# Mutating a nanobody against the acetolactate synthase small subunit

## The target and its site

The target is the small subunit of acetolactate synthase from the bacterium Gallaecimonas, and the stretch used here may be only one domain of it. The small subunit regulates the enzyme that begins the synthesis of branched-chain amino acids. The binder is a nanobody, a single-domain antibody that reaches its target mainly through three loops, CDR1 to CDR3.

All structures and binding outcomes described here are computed predictions; none has been measured.

Target sequence: MTESTLYITLRPAPAALERLLRLVRHRGFQLTQVQWHPQGVRLSVKHEHPLSHLTRQLEKLADVVSLTEEAV

Starting nanobody: EVQLVESGGGLVQPGGSLRLSCAASDYISDDSLTGWYRQAPGKGREFVAAIFRDGVEVYADSVKGRFTISRDNSKNTVYLQMNSLRAEDTAVYYCAATDLDDDLKAYWGQGTQVTVSS

A model of the two together, with the target as the first chain:
Amino acid sequence: MTESTLYITLRPAPAALERLLRLVRHRGFQLTQVQWHPQGVRLSVKHEHPLSHLTRQLEKLADVVSLTEEAV
Amino acid sequence: EVQLVESGGGLVQPGGSLRLSCAASDYISDDSLTGWYRQAPGKGREFVAAIFRDGVEVYADSVKGRFTISRDNSKNTVYLQMNSLRAEDTAVYYCAATDLDDDLKAYWGQGTQVTVSS
Repeated sequence: MTESTLYITLRPAPAALERLLRLVRHRGFQLTQVQWHPQGVRLSVKHEHPLSHLTRQLEKLADVVSLTEEAV
Repeated sequence: EVQLVESGGGLVQPGGSLRLSCAASDYISDDSLTGWYRQAPGKGREFVAAIFRDGVEVYADSVKGRFTISRDNSKNTVYLQMNSLRAEDTAVYYCAATDLDDDLKAYWGQGTQVTVSS
């Protein structure tokens, strides 16, 4: 099981954080750390599926401006 | 309809502590996120902290390390322990619960004032 960290820039919208977190949990990625700030979210997940399965879905959210994977 | 009731707000000196409570009148769902937003005068509403029913915690960067969120499922209650309070923490704190199993249906409390002032 791998742990990855994403930096996600979000549009300011009601429930943007909650929509993001629901998608992550529904795709079977285990949240381990979530840090919110006004421009977005830094989150860490444990996963067995490739991270691209999550990031492709996250990029489809209307709330998401950009997404960056933390380098190892 | 689920109602959320906040308590624990008040006036406190910088460096002090307060504990907020948010009691839900009934069970929401197995996958719900309950926590706190705050709004200072003239500013937008800002996320503070939340906790999933399974215990996963979410914090704003501005409060991590100073605030601790917890829950007592037997009482349908979520607590926010606020330590090392600063003037910038002054705001109305709103409890909010979101039902991830019901299209993000959201419930809000009435708000409780927290004022940090010497």

Residues are numbered sequentially along each chain, not by an antibody scheme.

The modelled site on the target has two characters. One part is helical and mixes charge with grease: Leu17, Glu18, Arg19, Leu21, Arg22 and Arg25. The other is a strand region: Leu31, Val34, Gln35, Trp36 and His37.

In the starting model, the binder's Asp31 (CDR1) and Asp54 (CDR2) form salt bridges with target Arg25, and Asp103 (CDR3) forms one with Arg22. Binder Phe52 (CDR2) covers Leu21, Arg25 and Leu31, while Leu100 and Leu104 (CDR3) lie against the helix. Binder Tyr59 pairs backbone to backbone with Val34 and Trp36. Framework residues Glu46, Phe47 and Ala60 rest on Trp36.

Each trial mutates the current lead, which at first is the starting design.

## Trial 1: A106Q

A106Q, near the end of CDR3, comes out ahead in the prediction and becomes the current lead. Ala106 has no lasting contact with the target; Gln106 makes a light one with target Glu18. The longer, polar side chain may suit a charged neighbour, though so faint a contact explains only part of the gain at best.

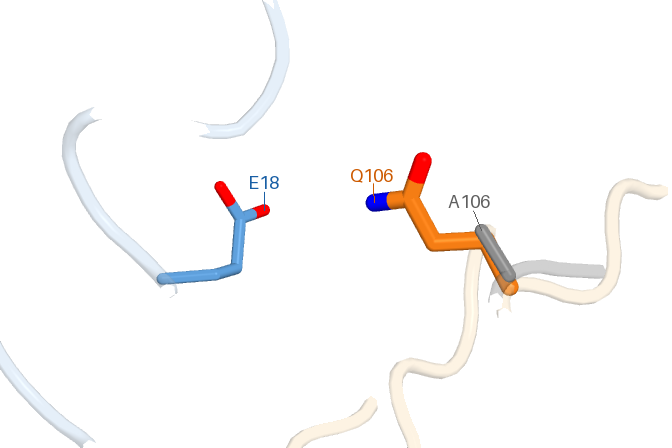
A106Q beside target Glu18, with the old side chain in gray, the new one in orange and the target's residue in blue. Dashes in these pictures mark polar contacts in a single prediction; only those that persist from model to model count as bonds in the text.

## Trial 2: V58I + T98V

The pair V58I (CDR2) and T98V (CDR3) is predicted to be very harmful, so the current lead stays. Before the change, Val58 sits against target Val34 and Thr98 against target Glu18. With both mutations, the model can no longer place the binder with confidence. Both swaps are small, and the contacts do not show why they cost so much or which one matters more.

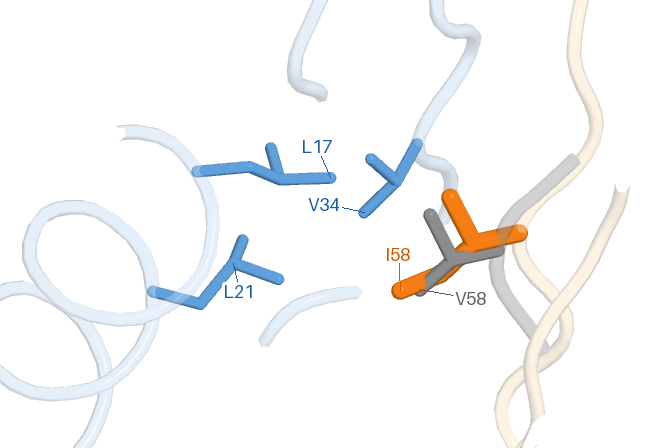
V58I, with target Leu17, Leu21 and Val34.

## Trial 3: L100E

With L100E in CDR3, the modelled interaction gets much weaker, and the mutation is dropped. Leu100 rests on target Arg22. A glutamate might be expected to attract that arginine, yet the prediction loses its hold on the complex altogether. One inference is that this position relies on a greasy side chain more than on an opposite charge.

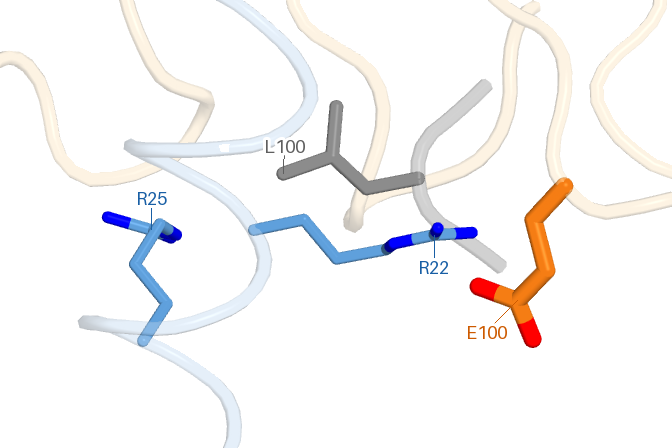
L100E laid onto the earlier design's pose, with target Arg22 and Arg25.

## Trial 4: F52D + L100H

F52D in CDR2 and L100H in CDR3 together fall far behind in the prediction, leaving the current lead in place. Phe52 covers target Leu21, Arg25 and Leu31, and Leu100 covers Arg22; no reliable arrangement survives the double change. Both mutations swap a greasy side chain for a more polar one, which probably suits the leucines poorly, but the trial cannot divide the blame.

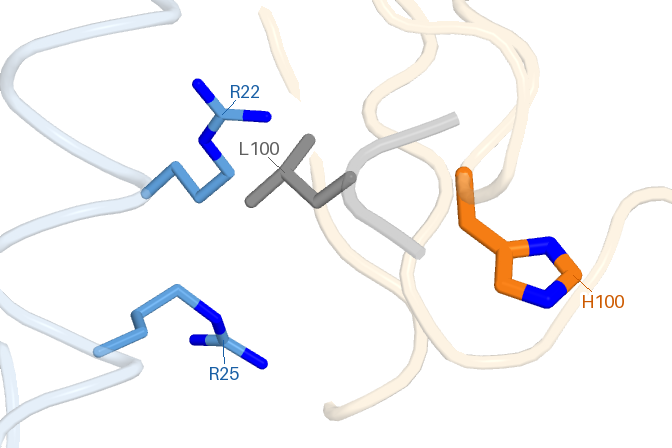
L100H laid onto the earlier design's pose, with target Arg22 and Arg25.

## Trial 5: Y59F + K105R

Y59F in CDR2 and K105R in CDR3 are predicted to be helpful as a pair, and both are carried forward. Residue 59 keeps its backbone pairing with target Val34 and Trp36. Residue 105 has no lasting contact before or after, and its positive charge is retained. The listed contacts therefore do not explain the gain, and neither mutation can claim it alone.

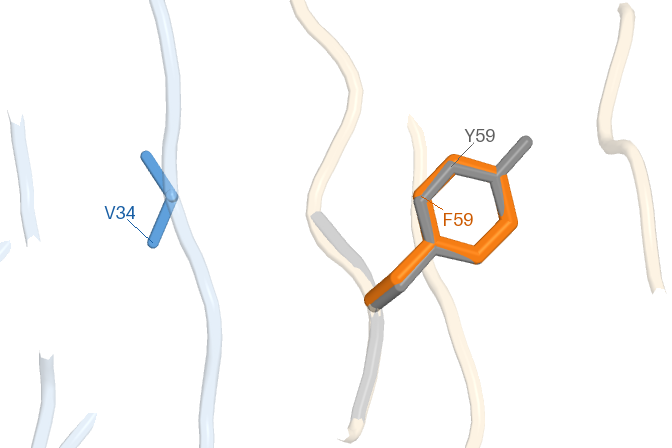
Y59F, with target Val34.

## Trial 6: L33R + Q106R

L33R in CDR1 and Q106R in CDR3 are together predicted to be very harmful, and the current lead stands. Leu33 lightly meets target Glu18 and Leu21, and Gln106 lightly meets Glu18. Arginine could in principle attract Glu18, but the model finds no dependable placement. The site already holds several target arginines, so added positive charge may be unwelcome.

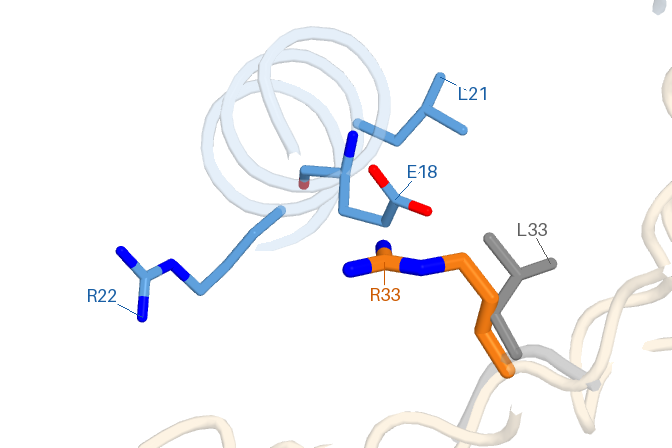
L33R laid onto the earlier design's pose, with target Glu18, Leu21 and Arg22.

## Trial 7: T98N

T98N, a single CDR3 mutation, comes out far behind in the prediction and is not kept. Thr98 lies against target Glu18, and with Asn98 the modelled complex loses its definition. Asparagine is close to threonine in size but more polar, which may make it a poorer packing partner. The contacts alone do not account for so large a drop.

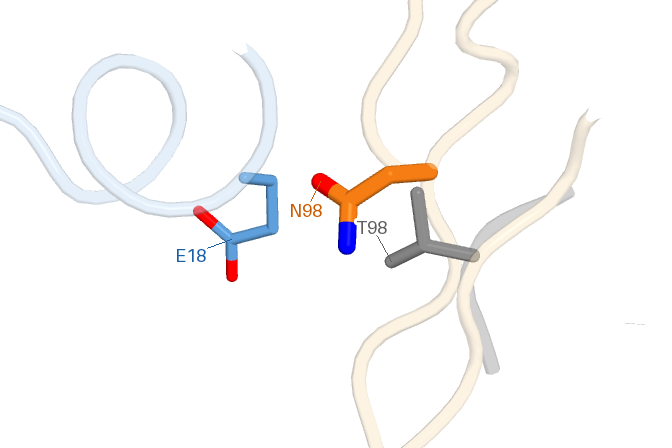
T98N, with target Glu18.

## Trial 8: D31G + L100G

Under D31G in CDR1 and L100G in CDR3, the modelled interaction becomes far weaker, and the current lead remains. Asp31 supplies a salt bridge to target Arg25, and Leu100 covers Arg22. Glycine has no side chain to do either job, which plausibly explains why the model cannot settle on a complex. How much each loss contributes is unknown.

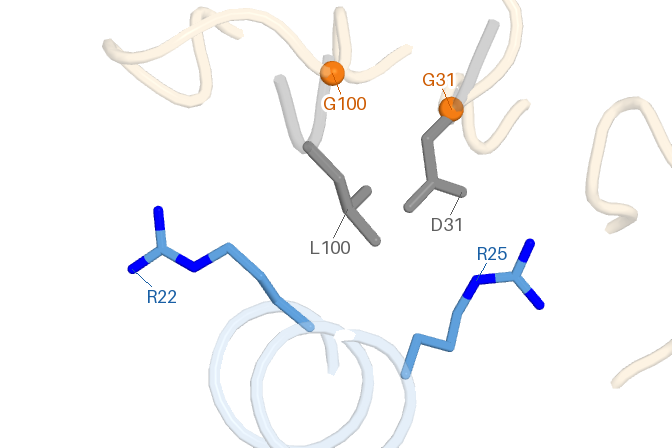
L100G and D31G laid onto the earlier design's pose, with target Arg22 and Arg25.

## Trial 9: F52V + L104I

F52V in CDR2 and L104I in CDR3 leave the design far behind in the prediction, so neither is adopted. This time the complex is still modelled. Phe52 covers target Leu21 and Arg25, whereas Val52 only grazes Arg25; Ile104 keeps Glu18 and Arg19 but loses Arg22.

Elsewhere, binder Leu33 gains Leu21, Lys64 gains a hydrogen bond to Gln35, and Leu100 trades Arg22 for Glu18. Binder Glu46 and Ala60 both come away from Trp36. Valine's smaller size probably leaves the Phe52 site underfilled.

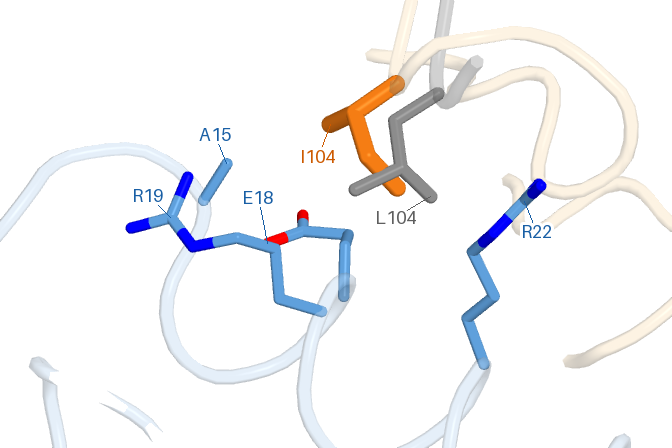
L104I, with target Ala15, Glu18, Arg19 and Arg22.

## Trial 10: D54E + Q106Y

D54E in CDR2 and Q106Y in CDR3 come out behind in the prediction, though not drastically, and the current lead holds. Glu54 preserves the salt bridge with target Arg25. Tyr106 goes well beyond glutamine's light touch, packing against Ala15 and Glu18 and hydrogen-bonding to Glu18. Binder Phe52 also gains Leu31, and Lys64 gains a hydrogen bond to Gln35. On contacts alone this should look attractive, so they do not explain the result.

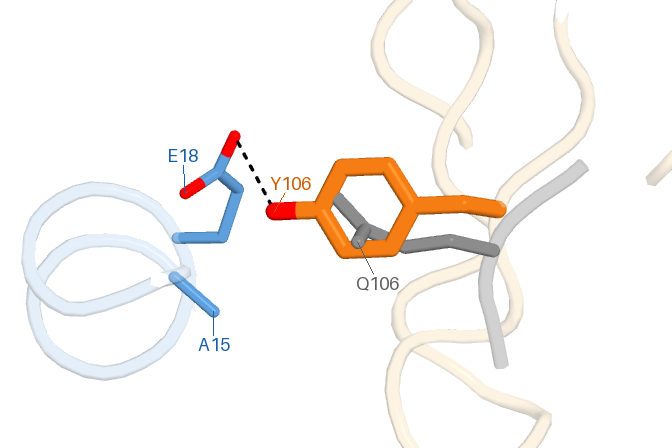
Q106Y, with target Ala15 and Glu18.

## Trial 11: F52Q

F52Q, alone in CDR2, is predicted to be very harmful and is set aside. Phe52 packs against target Leu21 and Arg25; with Gln52 the model offers no trustworthy complex. Glutamine is polar and lacks the aromatic ring, so it is probably a poor substitute beside a leucine. Because nothing else changes, the loss belongs to this mutation.

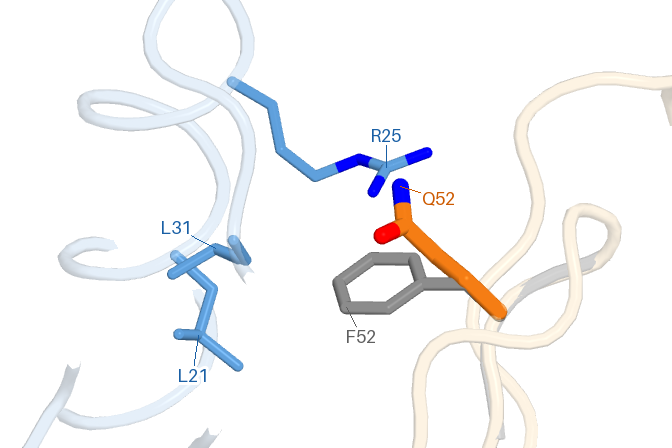
F52Q laid onto the earlier design's pose, with target Leu21, Arg25 and Leu31.

## Trial 12: F59Y + L100Y

F59Y in CDR2, which restores the starting residue, and L100Y in CDR3 together make the modelled interaction much weaker. The current lead is unchanged. Tyr100 packs on target Glu18 and Arg22 and hydrogen-bonds to the backbone of Glu18, more than Leu100 manages with Arg22 alone.

The rest of the interface suffers. Residue 59 loses its backbone pairing and only brushes Val34, Gln35 and Trp36. Binder Asp31 loses its salt bridge with Arg25, Ala60 leaves Trp36 and Leu104 leaves Glu18, while Val58 gains Leu21. Tyr59 paired well in the starting model, so the bulkier Tyr100 may be what disturbs the fit, but the trial does not prove it.

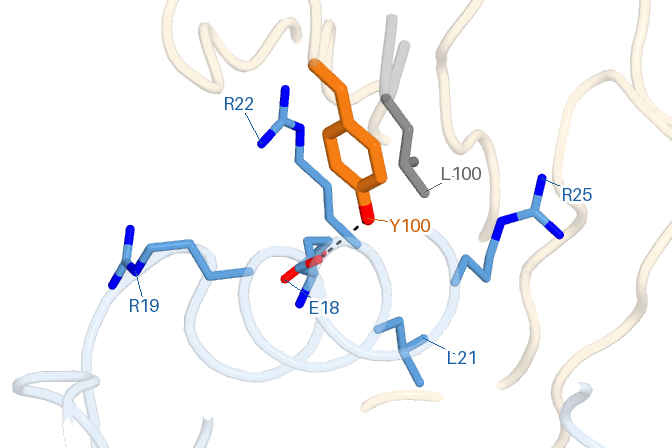
L100Y, with target Glu18, Arg19, Leu21, Arg22 and Arg25.

## Trial 13: V56E + E57K

V56E and E57K, neighbours in CDR2, drop far behind in the prediction, and neither is kept. Val56 sits on target Leu31; Glu56 turns to Arg25 instead, packing against it and forming a salt bridge. Glu57 lightly touches Val34, and Lys57 has no lasting contact.

Binder Gln106 gains a hydrogen bond to Glu18, but Asp31 loses its salt bridge with Arg25, Phe59 its backbone bond to Val34, and Ala60 its contact with Trp36. The new glutamate may simply compete with Asp31 for the same arginine.

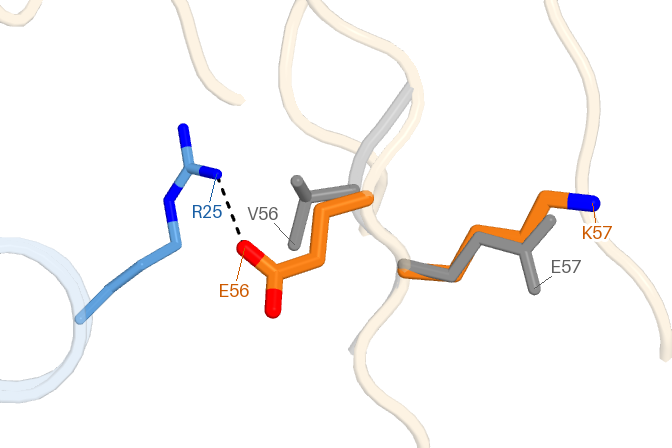
V56E and E57K, with the old binder laid onto the new pose and target Arg25 drawn.

## Trial 14: L100W + D103S

L100W and D103S, both in CDR3, are predicted to be very harmful together, and the current lead stays. Leu100 packs on target Arg22, and Asp103 forms a salt bridge with the same residue. Afterwards the model gives no firm complex. Serine carries no charge to pair with arginine, a likely part of the problem, though the much larger Trp100 could matter as much.

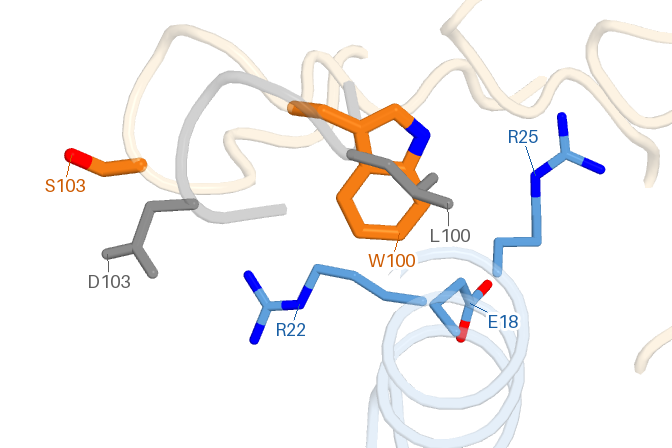
L100W and D103S laid onto the earlier design's pose, with target Glu18, Arg22 and Arg25.

## Trial 15: D31W + V56L

D31W in CDR1 and V56L in CDR2 come out far behind in the prediction, so the current lead is retained. Asp31 forms a salt bridge with target Arg25, and Val56 sits on Leu31. With both replaced, the binder's position becomes uncertain. Tryptophan cannot supply the lost negative charge, which may weigh heavily here, but the effect of the milder V56L is not separated out.

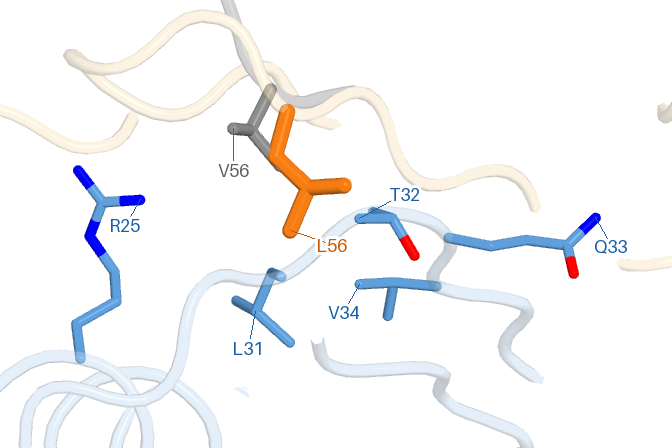
V56L laid onto the earlier design's pose, with target Arg25, Leu31, Thr32, Gln33 and Val34.

## Trial 16: F59G + T98F

F59G in CDR2 and T98F in CDR3 come out ahead in the prediction, and the pair joins the current lead. Gly59 keeps the backbone pairing with target Val34 and Trp36 and adds a backbone hydrogen bond to Gln35. Phe98 still packs on Glu18, as Thr98 did.

Elsewhere, binder Val58 gains Leu21, Ala60 gains a backbone hydrogen bond to Gln35, and Leu100 gains one to Arg22. Since residue 59 works through its backbone, losing its side chain may cost little. The credit cannot be split between the two mutations.

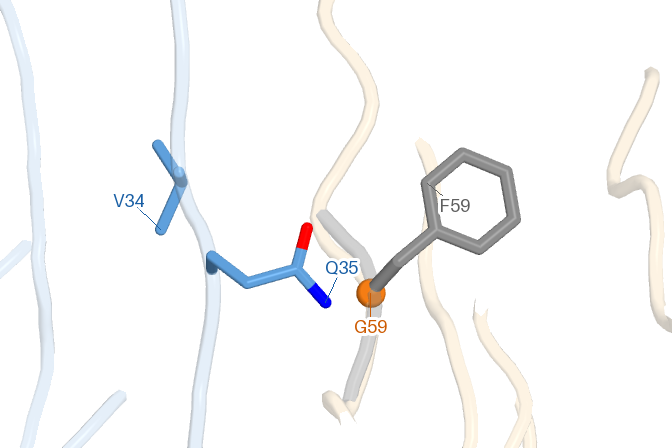
F59G, with target Val34 and Gln35.

## Trial 17: F52H + L100A

F52H in CDR2 and L100A in CDR3 make the modelled interaction far weaker, and they are not carried forward. Phe52 covers target Leu21, Arg25 and Leu31, while Leu100 packs on Arg22 and hydrogen-bonds to it through its backbone. The mutant yields no convincing complex. Histidine is more polar than phenylalanine and alanine smaller than leucine, so both probably weaken the greasy contact, in unknown proportion.

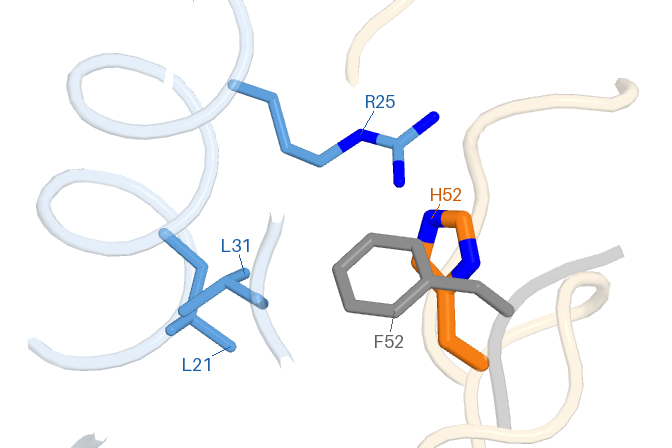
F52H, with target Leu21, Arg25 and Leu31.

## The overall best

The best design is the lead set in trial 16. It differs from the start by Y59G, T98F, K105R and A106Q, and is predicted to be far better than the starting design, with a confidently modelled interface.

Final nanobody: EVQLVESGGGLVQPGGSLRLSCAASDYISDDSLTGWYRQAPGKGREFVAAIFRDGVEVGADSVKGRFTISRDNSKNTVYLQMNSLRAEDTAVYYCAAFDLDDDLRQYWGQGTQVTVSS

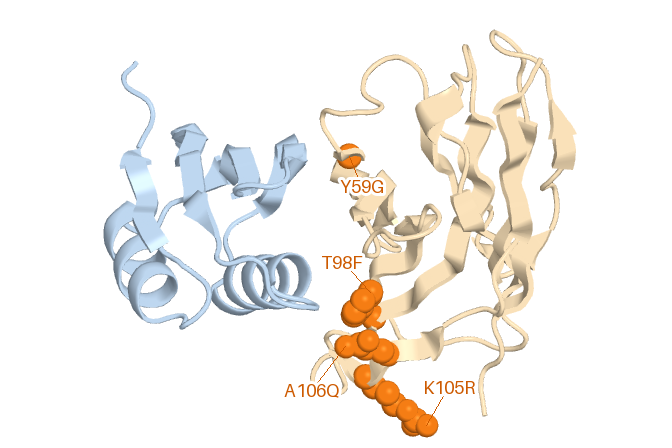
The whole final complex, with the target in pale blue, the binder in pale orange and the side chains that differ from the start as orange spheres.

## What this target wants from a binder

The predictions favor a greasy centre flanked by negative charge. Binder position 52 should be phenylalanine, set against target Leu21, Arg25 and Leu31. Glutamine fails there on its own, and aspartate, valine and histidine fail in company with other mutations. Position 100 should be leucine, over Arg22. Glutamate fails alone, and smaller, larger or more polar replacements all fail within pairs.

Acids at binder positions 31, 54 and 103 answer target Arg25 and Arg22. Keeping them is the sensible default, although they were only ever changed alongside something else. The same caution covers Val56, Val58 and Leu104, whose replacements also came in losing pairs.

Along the target strand, backbone pairing counts for more than the side chain at position 59: tyrosine, phenylalanine and glycine all maintain it in one lead or another. Glu46, Phe47 and Ala60 cover Trp36 and were never mutated, so they are best left alone.

Near target Glu18, position 98 accepts threonine or, together with F59G, phenylalanine, but not asparagine. Position 106 favors glutamine, while arginine and tyrosine appear only in losing pairs.

What to avoid is polarity at 52 or 100, and new charge that may compete with an existing salt bridge. Nor should a richer set of contacts around one new side chain be taken as proof of progress: Tyr100 and Tyr106 both gain contacts in designs that are predicted to be worse.